# Designing a minibinder against a Kp4 domain protein

The target is a killer toxin Kp4 domain-containing protein from Agaricomycetes.

Target sequence: MRSTVTIAACLAFVSLNASASPTTSTNCKGSSNCKNLSVASCDAAERTIVASNTYGTNGAKGNTGVCNGNCGIFVQGSNCAYSGQDLINAYSTLRAAGCQKCGSEVFDNGCEITINYVTGC

Starting binder: GQSHQWNPANSIEGMSQAMINQYLPNNDPKEVAKIIMERVKKKASKKDLEIFIDYLEWQLDRAEEYKFDKKFIKVLKLLIKESKKELKKM

Computed backbone of the complex, before any changes:
């Protein structure tokens, strides 16, 4: 079976393909304790992400994400898993979207990659 | 010490999410909420419970906005209700 993705789709836009594409949305929401976060603490947490690791909620006890102080960068949802590179990309996306403290990248399957206040770090 | 890996077992909010993921597929939302609240009542200080309620309310707002699974939404609502009830006792 031949791939439905063409070389032209890589150069132009995937919008020319007939197949449905995954969608994500972003928001800068969080729990009220996010007002107490230091961005520097979140930046430090981001630096500890290992790009090749898998982070998730699918039985990965103790491997849901990273944290520094009270700032966590982690996966949410039922039976979700993402690479460390996905977490790094989400962090960058959220900061570029203007999220100063907390926020989430939400995927169409209900999974999320989130910056939020955490305890137990 | 500072941890780079976030371990859900070290927090009430993380523990509750892990228990939802473990139990909800095979159990009624009321039973899932009951099991979680039994653990929360045993472990949580007043401050832990306040943080937990704050976390749950944020989660509920998002779950309703993005139309997540109805059983999940029901568990969140039950946890908020029972946690607020428990907080009043403290």

All structures and effects on binding here are computed estimates, untested by experiment.

## The N-terminal loop and its neighboring helices

Step 1. Introducing H4Q+W6F into the starting binder, our first template, is predicted to raise binding. In the N-terminal loop, H4 had a backbone hydrogen bond to target C67, and W6 lay against target V66, F74 and V118. Neither replacement holds a lasting contact. The binder repositions, and its I12 now bonds to the backbone of target T119. The contacts do not readily explain the gain, but this variant becomes the template.

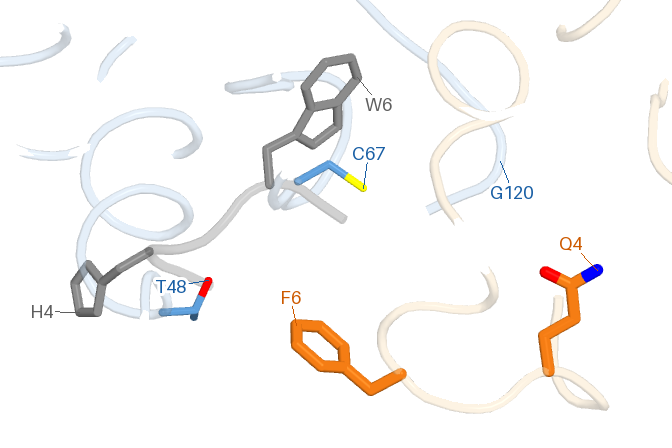
W6F+H4Q near target T48, C67 and G120, with the old binder overlaid on the new pose, old side chains gray, new ones orange and target residues blue. The close-ups each come from a single predicted structure, whose polar contacts are dashed; the text follows the consensus of the predictions, so the two can differ.

Step 2. Of the template and the S11P+Q17R variant, the template is by far the better predicted binder. Loop residue S11 rested on target V118, while Q17 in helix 1 reached target Q76 and G77. The variant cannot be placed reliably, so any explanation, such as proline constraining the loop, is speculative.

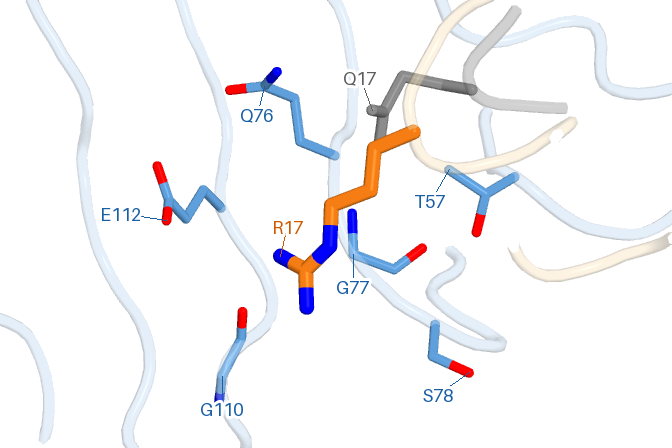
Q17R overlaid on the earlier pose, near target Q76, G77 and S78.

Step 3. D48E+Y55F yields a much looser binder in the model. Both sit in helix 3. E48 still touches target T119 but loses the hydrogen bond D48 made to it. F55 stays against target F74 but lacks the hydroxyl that bonded to target Q76. Either lost bond could contribute, and the template stands.

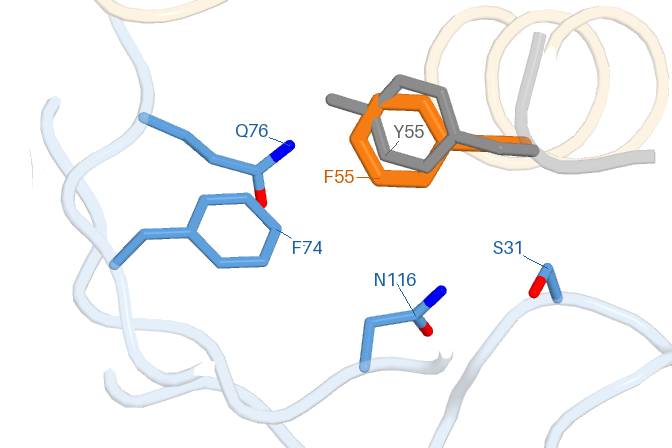
Y55F among target S31, F74, Q76 and N116.

Step 4. Our model estimates that E13L+E65K+Y66R sharply diminishes binding. E13, in helix 1, hydrogen-bonded to the backbone of target T119, which a leucine side chain cannot do. The other substitutions put positive charges on helix 3 near target K29, inviting repulsion. Both explanations are tentative, since the variant has no dependable placement.

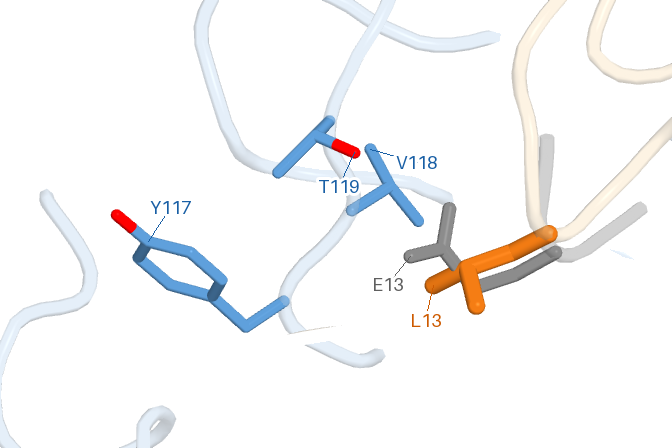
E13L beside target Y117, V118 and T119.

Step 5. Introducing I12Y+A18H is expected to lower binding. In helix 1, I12 had a backbone bond to target T119 and leaned on target G120, whereas Y12 only grazes T119. H18 trades alanine's contact with target G62 for bonds to the backbone of target G59 and A60. The larger side chains may be what displaces the binder.

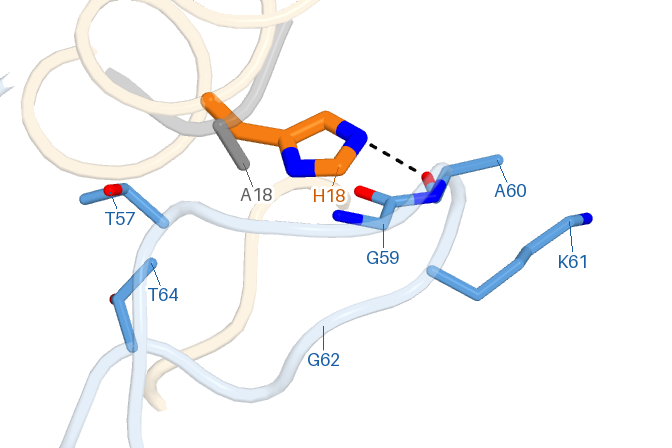
A18H near target G59, A60 and G62.

Step 6. Between the template and the Q2G variant, the predicted advantage lies with the template. Neither residue at this N-terminal position keeps hold of the target. Binder Q17 loses its contact with target Q76, but nothing local explains the decline.

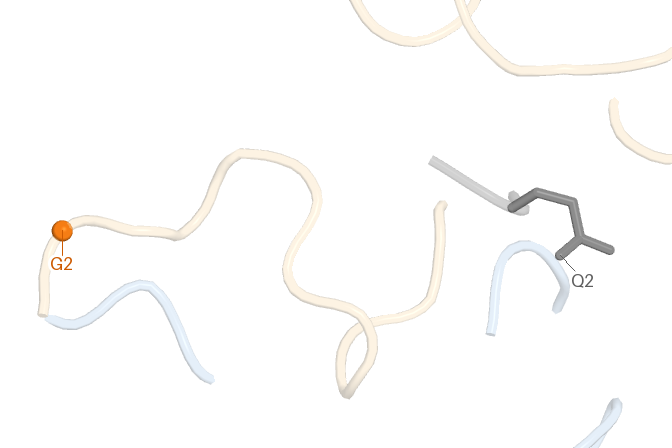
Q2G with the old binder overlaid on the new pose and no target residue close enough to draw.

## The end of helix 3 and the target's K29 and E112

Step 7. Q2G+R62M+F68R yields a tighter predicted binder. R62, in helix 3, formed a salt bridge with target E112. M62 instead lies against target N27 and K29. In the following loop, where F68 had no persistent partner, R68 takes over the E112 bridge and bonds to the backbone of target G110. The binder also resettles, with Q4 and F6 making backbone bonds to target C67 and G65.

Because Q2G alone was unfavorable, the gain plausibly comes from the other two substitutions, though they are not tested separately. All three enter the template.

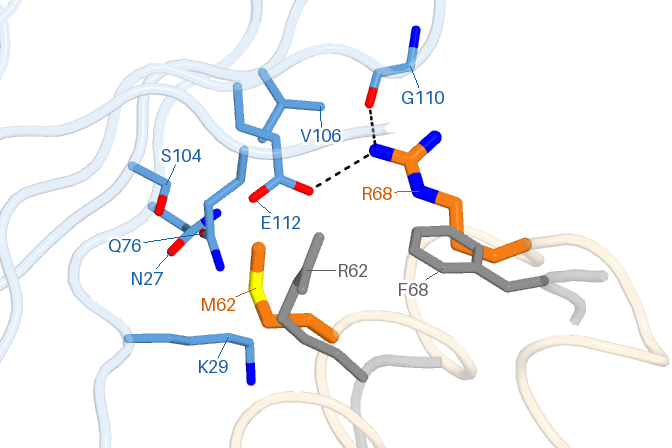
R62M+F68R with target N27, K29, G110 and E112.

Step 8. The model estimates that E13R+M62V greatly diminishes binding. R13 gives up glutamate's hydrogen bonds to target T119 and lies against target F74. The shorter V62 still touches target K29 but no longer reaches N27. Either loss could matter.

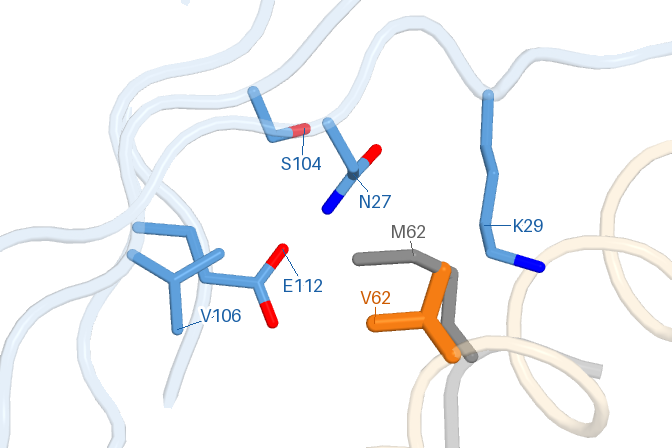
M62V near target N27 and K29.

Step 9. Introducing R68H is predicted to lower binding steeply. Arginine supplied both the salt bridge to target E112 and the bond to target G110, and histidine merely brushes those residues. This single substitution suggests that the site rewards arginine's reach and positive charge, since histidine is shorter and mostly neutral.

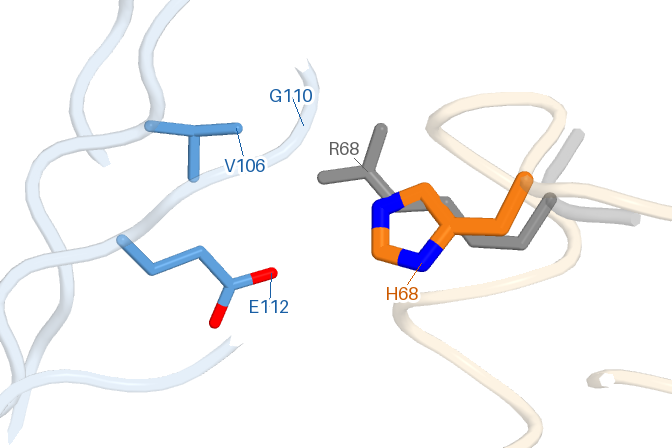
R68H beside target V106, G110 and E112.

Step 10. Of the template and the Y55L+R68D variant, the model strongly prefers the template. Y55 by now only skims target S31 and Q76, whereas R68 holds target G110 and E112. Aspartate would bring a negative charge toward E112, a plausible penalty, although the variant's position is too uncertain to confirm this.

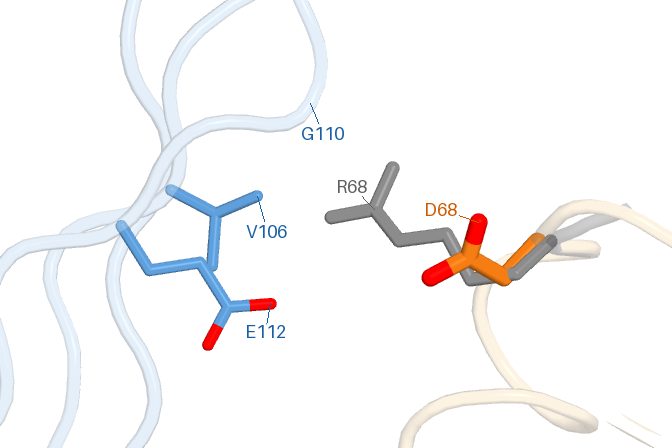
R68D overlaid on the earlier pose, near target V106, G110 and E112.

## Along the N-terminal loop and helix 1

Step 11. F6M yields a tighter binder in the model. Methionine keeps phenylalanine's backbone bonds to target T64 and G65 and its contacts with target V66, C67, F74 and V118, and it also reaches target G72. A flexible, unbranched side chain may fit this largely hydrophobic patch better than a rigid ring. Elsewhere, binder N21 gains contact with target S78, while binder E13 loses its bond to the backbone of target T119. M6 joins the template.

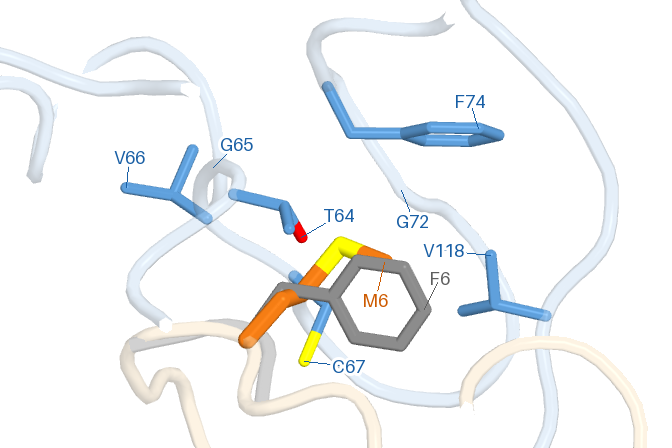
F6M against target V66, C67, G72, F74 and V118.

Step 12. Our model estimates that N10H leaves binding essentially unchanged. Both residues rest against target G120, so this loop contact seems not to depend on asparagine specifically. The template keeps N10.

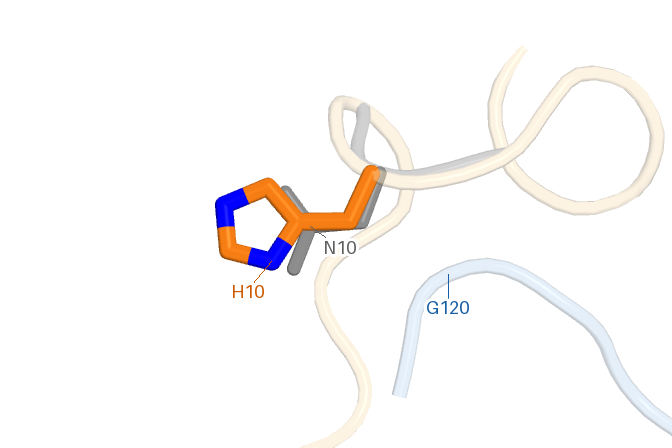
N10H beside target G120.

Step 13. Introducing E13D+N21G+E65K is expected to lower binding substantially. D13 loses the hydrogen bond to target T119, perhaps because it is shorter. G21, in helix 1, has no amide side chain to bond to the backbone of target G77. K65 reverses the charge that paired with target K29, and binder D61 loses its bridge to that lysine too. So many simultaneous losses prevent assigning blame.

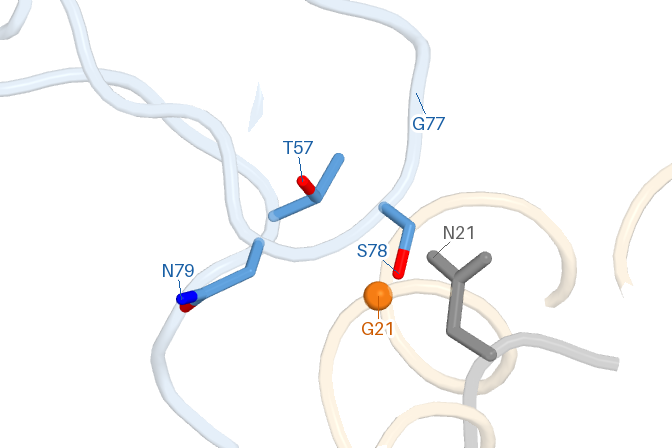
N21G near target T57, G77, S78 and N79.

Step 14. Compared with the M6W+M62D variant, the template is the better predicted binder. W6 covers much of methionine's patch and bonds to the backbone of target T119, but loses the backbone bond to target T64 and the contact with G72. D62 abandons target N27 and K29 and sits near target E112, where like charges probably repel.

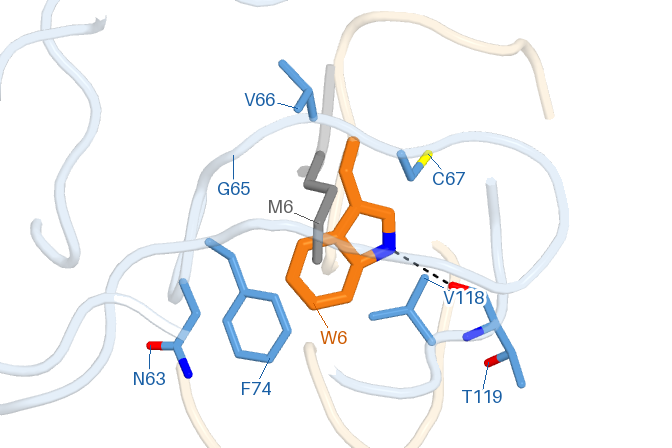
M6W among target V66, C67, F74, V118 and T119.

Step 15. S11K+N21H yields a looser predicted binder. K11 bonds to the backbone of target T119, a residue S11 simply touched. H21 remains against target G77 and S78 but lacks asparagine's hydrogen bond to G77. Binder W58 and M62 also lose contact with target K29 and N27, respectively, so the cost may be spread across the interface.

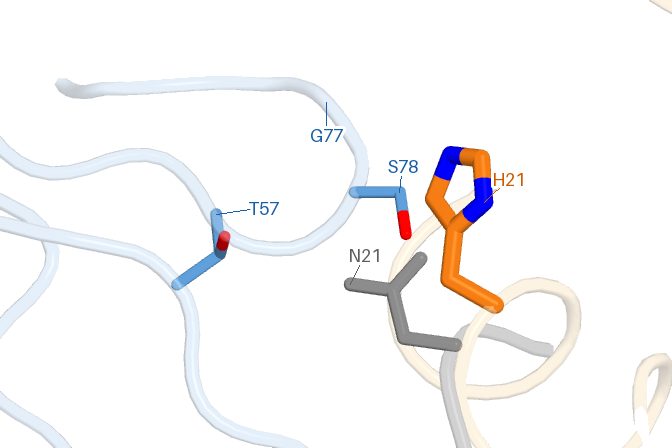
N21H beside target T57, G77 and S78.

Step 16. The model estimates that E13I+N21V greatly diminishes binding. Two polar side chains in helix 1 become hydrocarbons, removing the hydrogen bonds to target T119 and G77. Both replacements only graze the surface, so they appear to offer little hydrophobic burial in return.

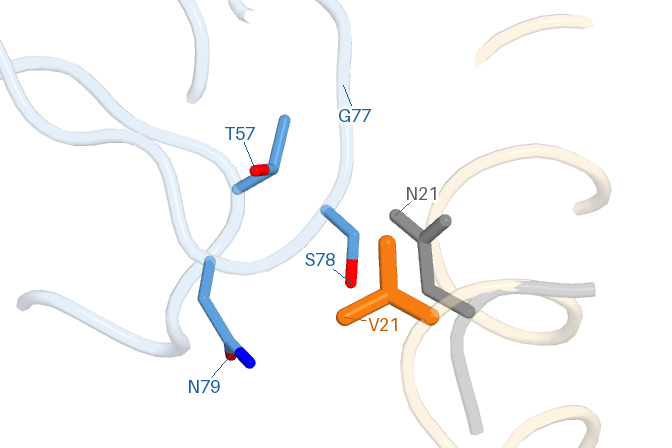
N21V near target T57, G77, S78 and N79.

## The helix 3 face and the loop along the target's strands

Step 17. Introducing P8L+W58N is predicted to lower binding drastically. W58, in helix 3, spread across target K29, G30, S31, T114 and N116. N58 hydrogen-bonds to G30 and N116 but covers less surface. L8 extends beyond proline's contact with target T64 onto C67, F74 and V118, the patch binder M6 occupies in the template. Losing the broad ring or disturbing the loop could each be costly.

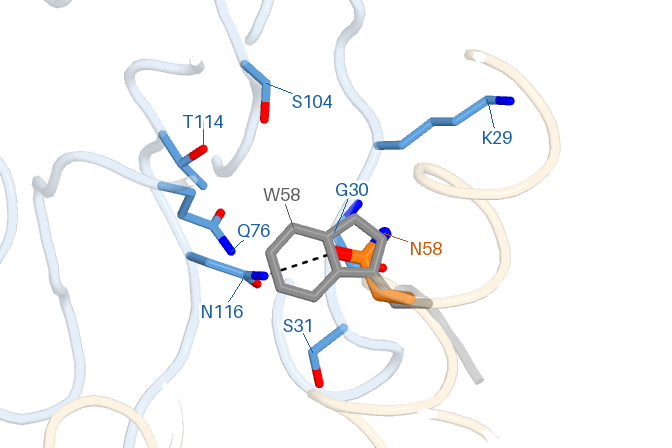
W58N among target K29, G30, S31, T114 and N116.

Step 18. Of the template and the M6W+M62K+R68F variant, the template is predicted to bind better. W6 again forgoes target T64 and G72. K62 leaves target N27, bonds to target Q76 and S104, and takes over the E112 salt bridge, while F68 lies against target V106, G110 and E112. This resembles the starting arrangement, and its added polar contacts apparently do not offset the losses.

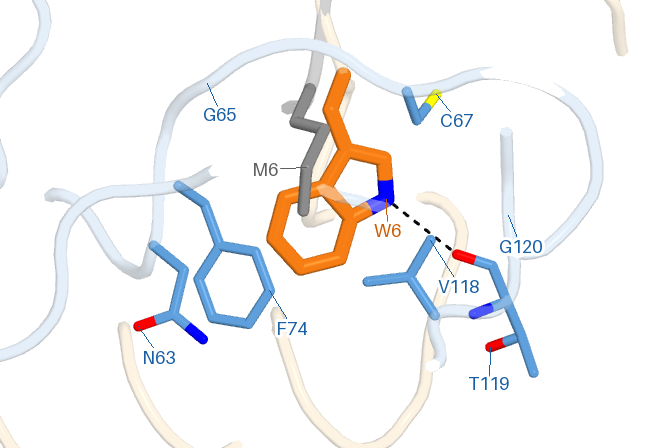
M6W near target G65, C67, F74, V118 and T119.

Step 19. Q4G+N7Y yields a tighter binder in the model. G4 preserves the backbone bond to target C67, which needs no side chain, while giving up glutamine's contacts with target C121. Y7 settles against target G62 and N63, where N7 only brushed K61 and G62. Binder E13 also regains its bond to the backbone of target T119. The ring's added coverage may help, but the substitutions are not separated. Both are kept.

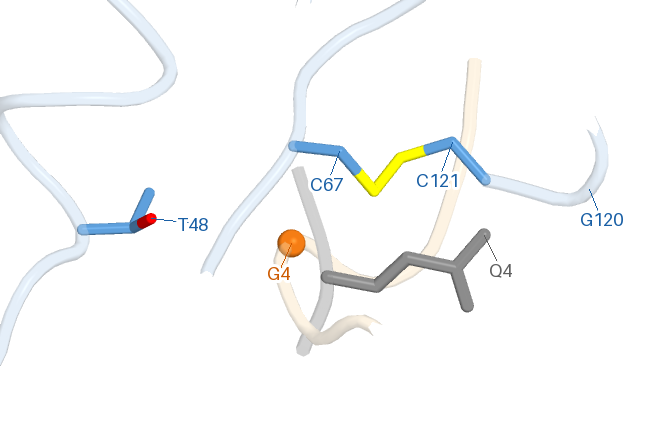
Q4G near target T48, C67, G120 and C121.

## What the target wants from a binder

This last template is the best design overall. It carries Q2G+H4G+W6M+N7Y+R62M+F68R, has a confidently modeled interface, and is predicted to bind far better than the starting binder.

Final binder: GGSGQMYPANSIEGMSQAMINQYLPNNDPKEVAKIIMERVKKKASKKDLEIFIDYLEWQLDMAEEYKRDKKFIKVLKLLIKESKKELKKM

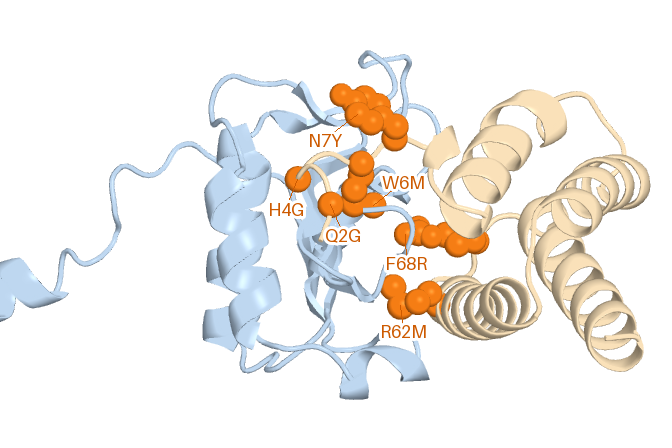
The final complex, with the target pale blue, the binder pale orange and side chains that differ from the start as orange spheres.

The predictions favor an N-terminal loop whose backbone at positions 4 and 6 pairs with target T64, G65 and C67. Position 6 does best with flexible, hydrophobic methionine against target V66, F74 and V118. Tyrosine suits position 7, and position 10 accepts asparagine or histidine. In helix 1, the favored designs keep E13 and N21 as hydrogen-bonding partners for target T119 and G77.

On helix 3, they keep the broad ring of W58, methionine at 62 against target N27 and K29, and acidic D61 and E65 paired with that lysine. Binder I51 against target Y117, and D54 bonded to target S31, S32 and N33, also carry the interface but are never varied. Just past the helix, position 68 favors arginine reaching target G110 and E112.

The predictions discourage acidic residues near target E112, lysine at binder position 65, shorter side chains at 58, 62 or 68, and replacing E13 or N21. Only the preferences for M6 over phenylalanine and R68 over histidine rest on single substitutions. The others are inferred from combinations and are less certain.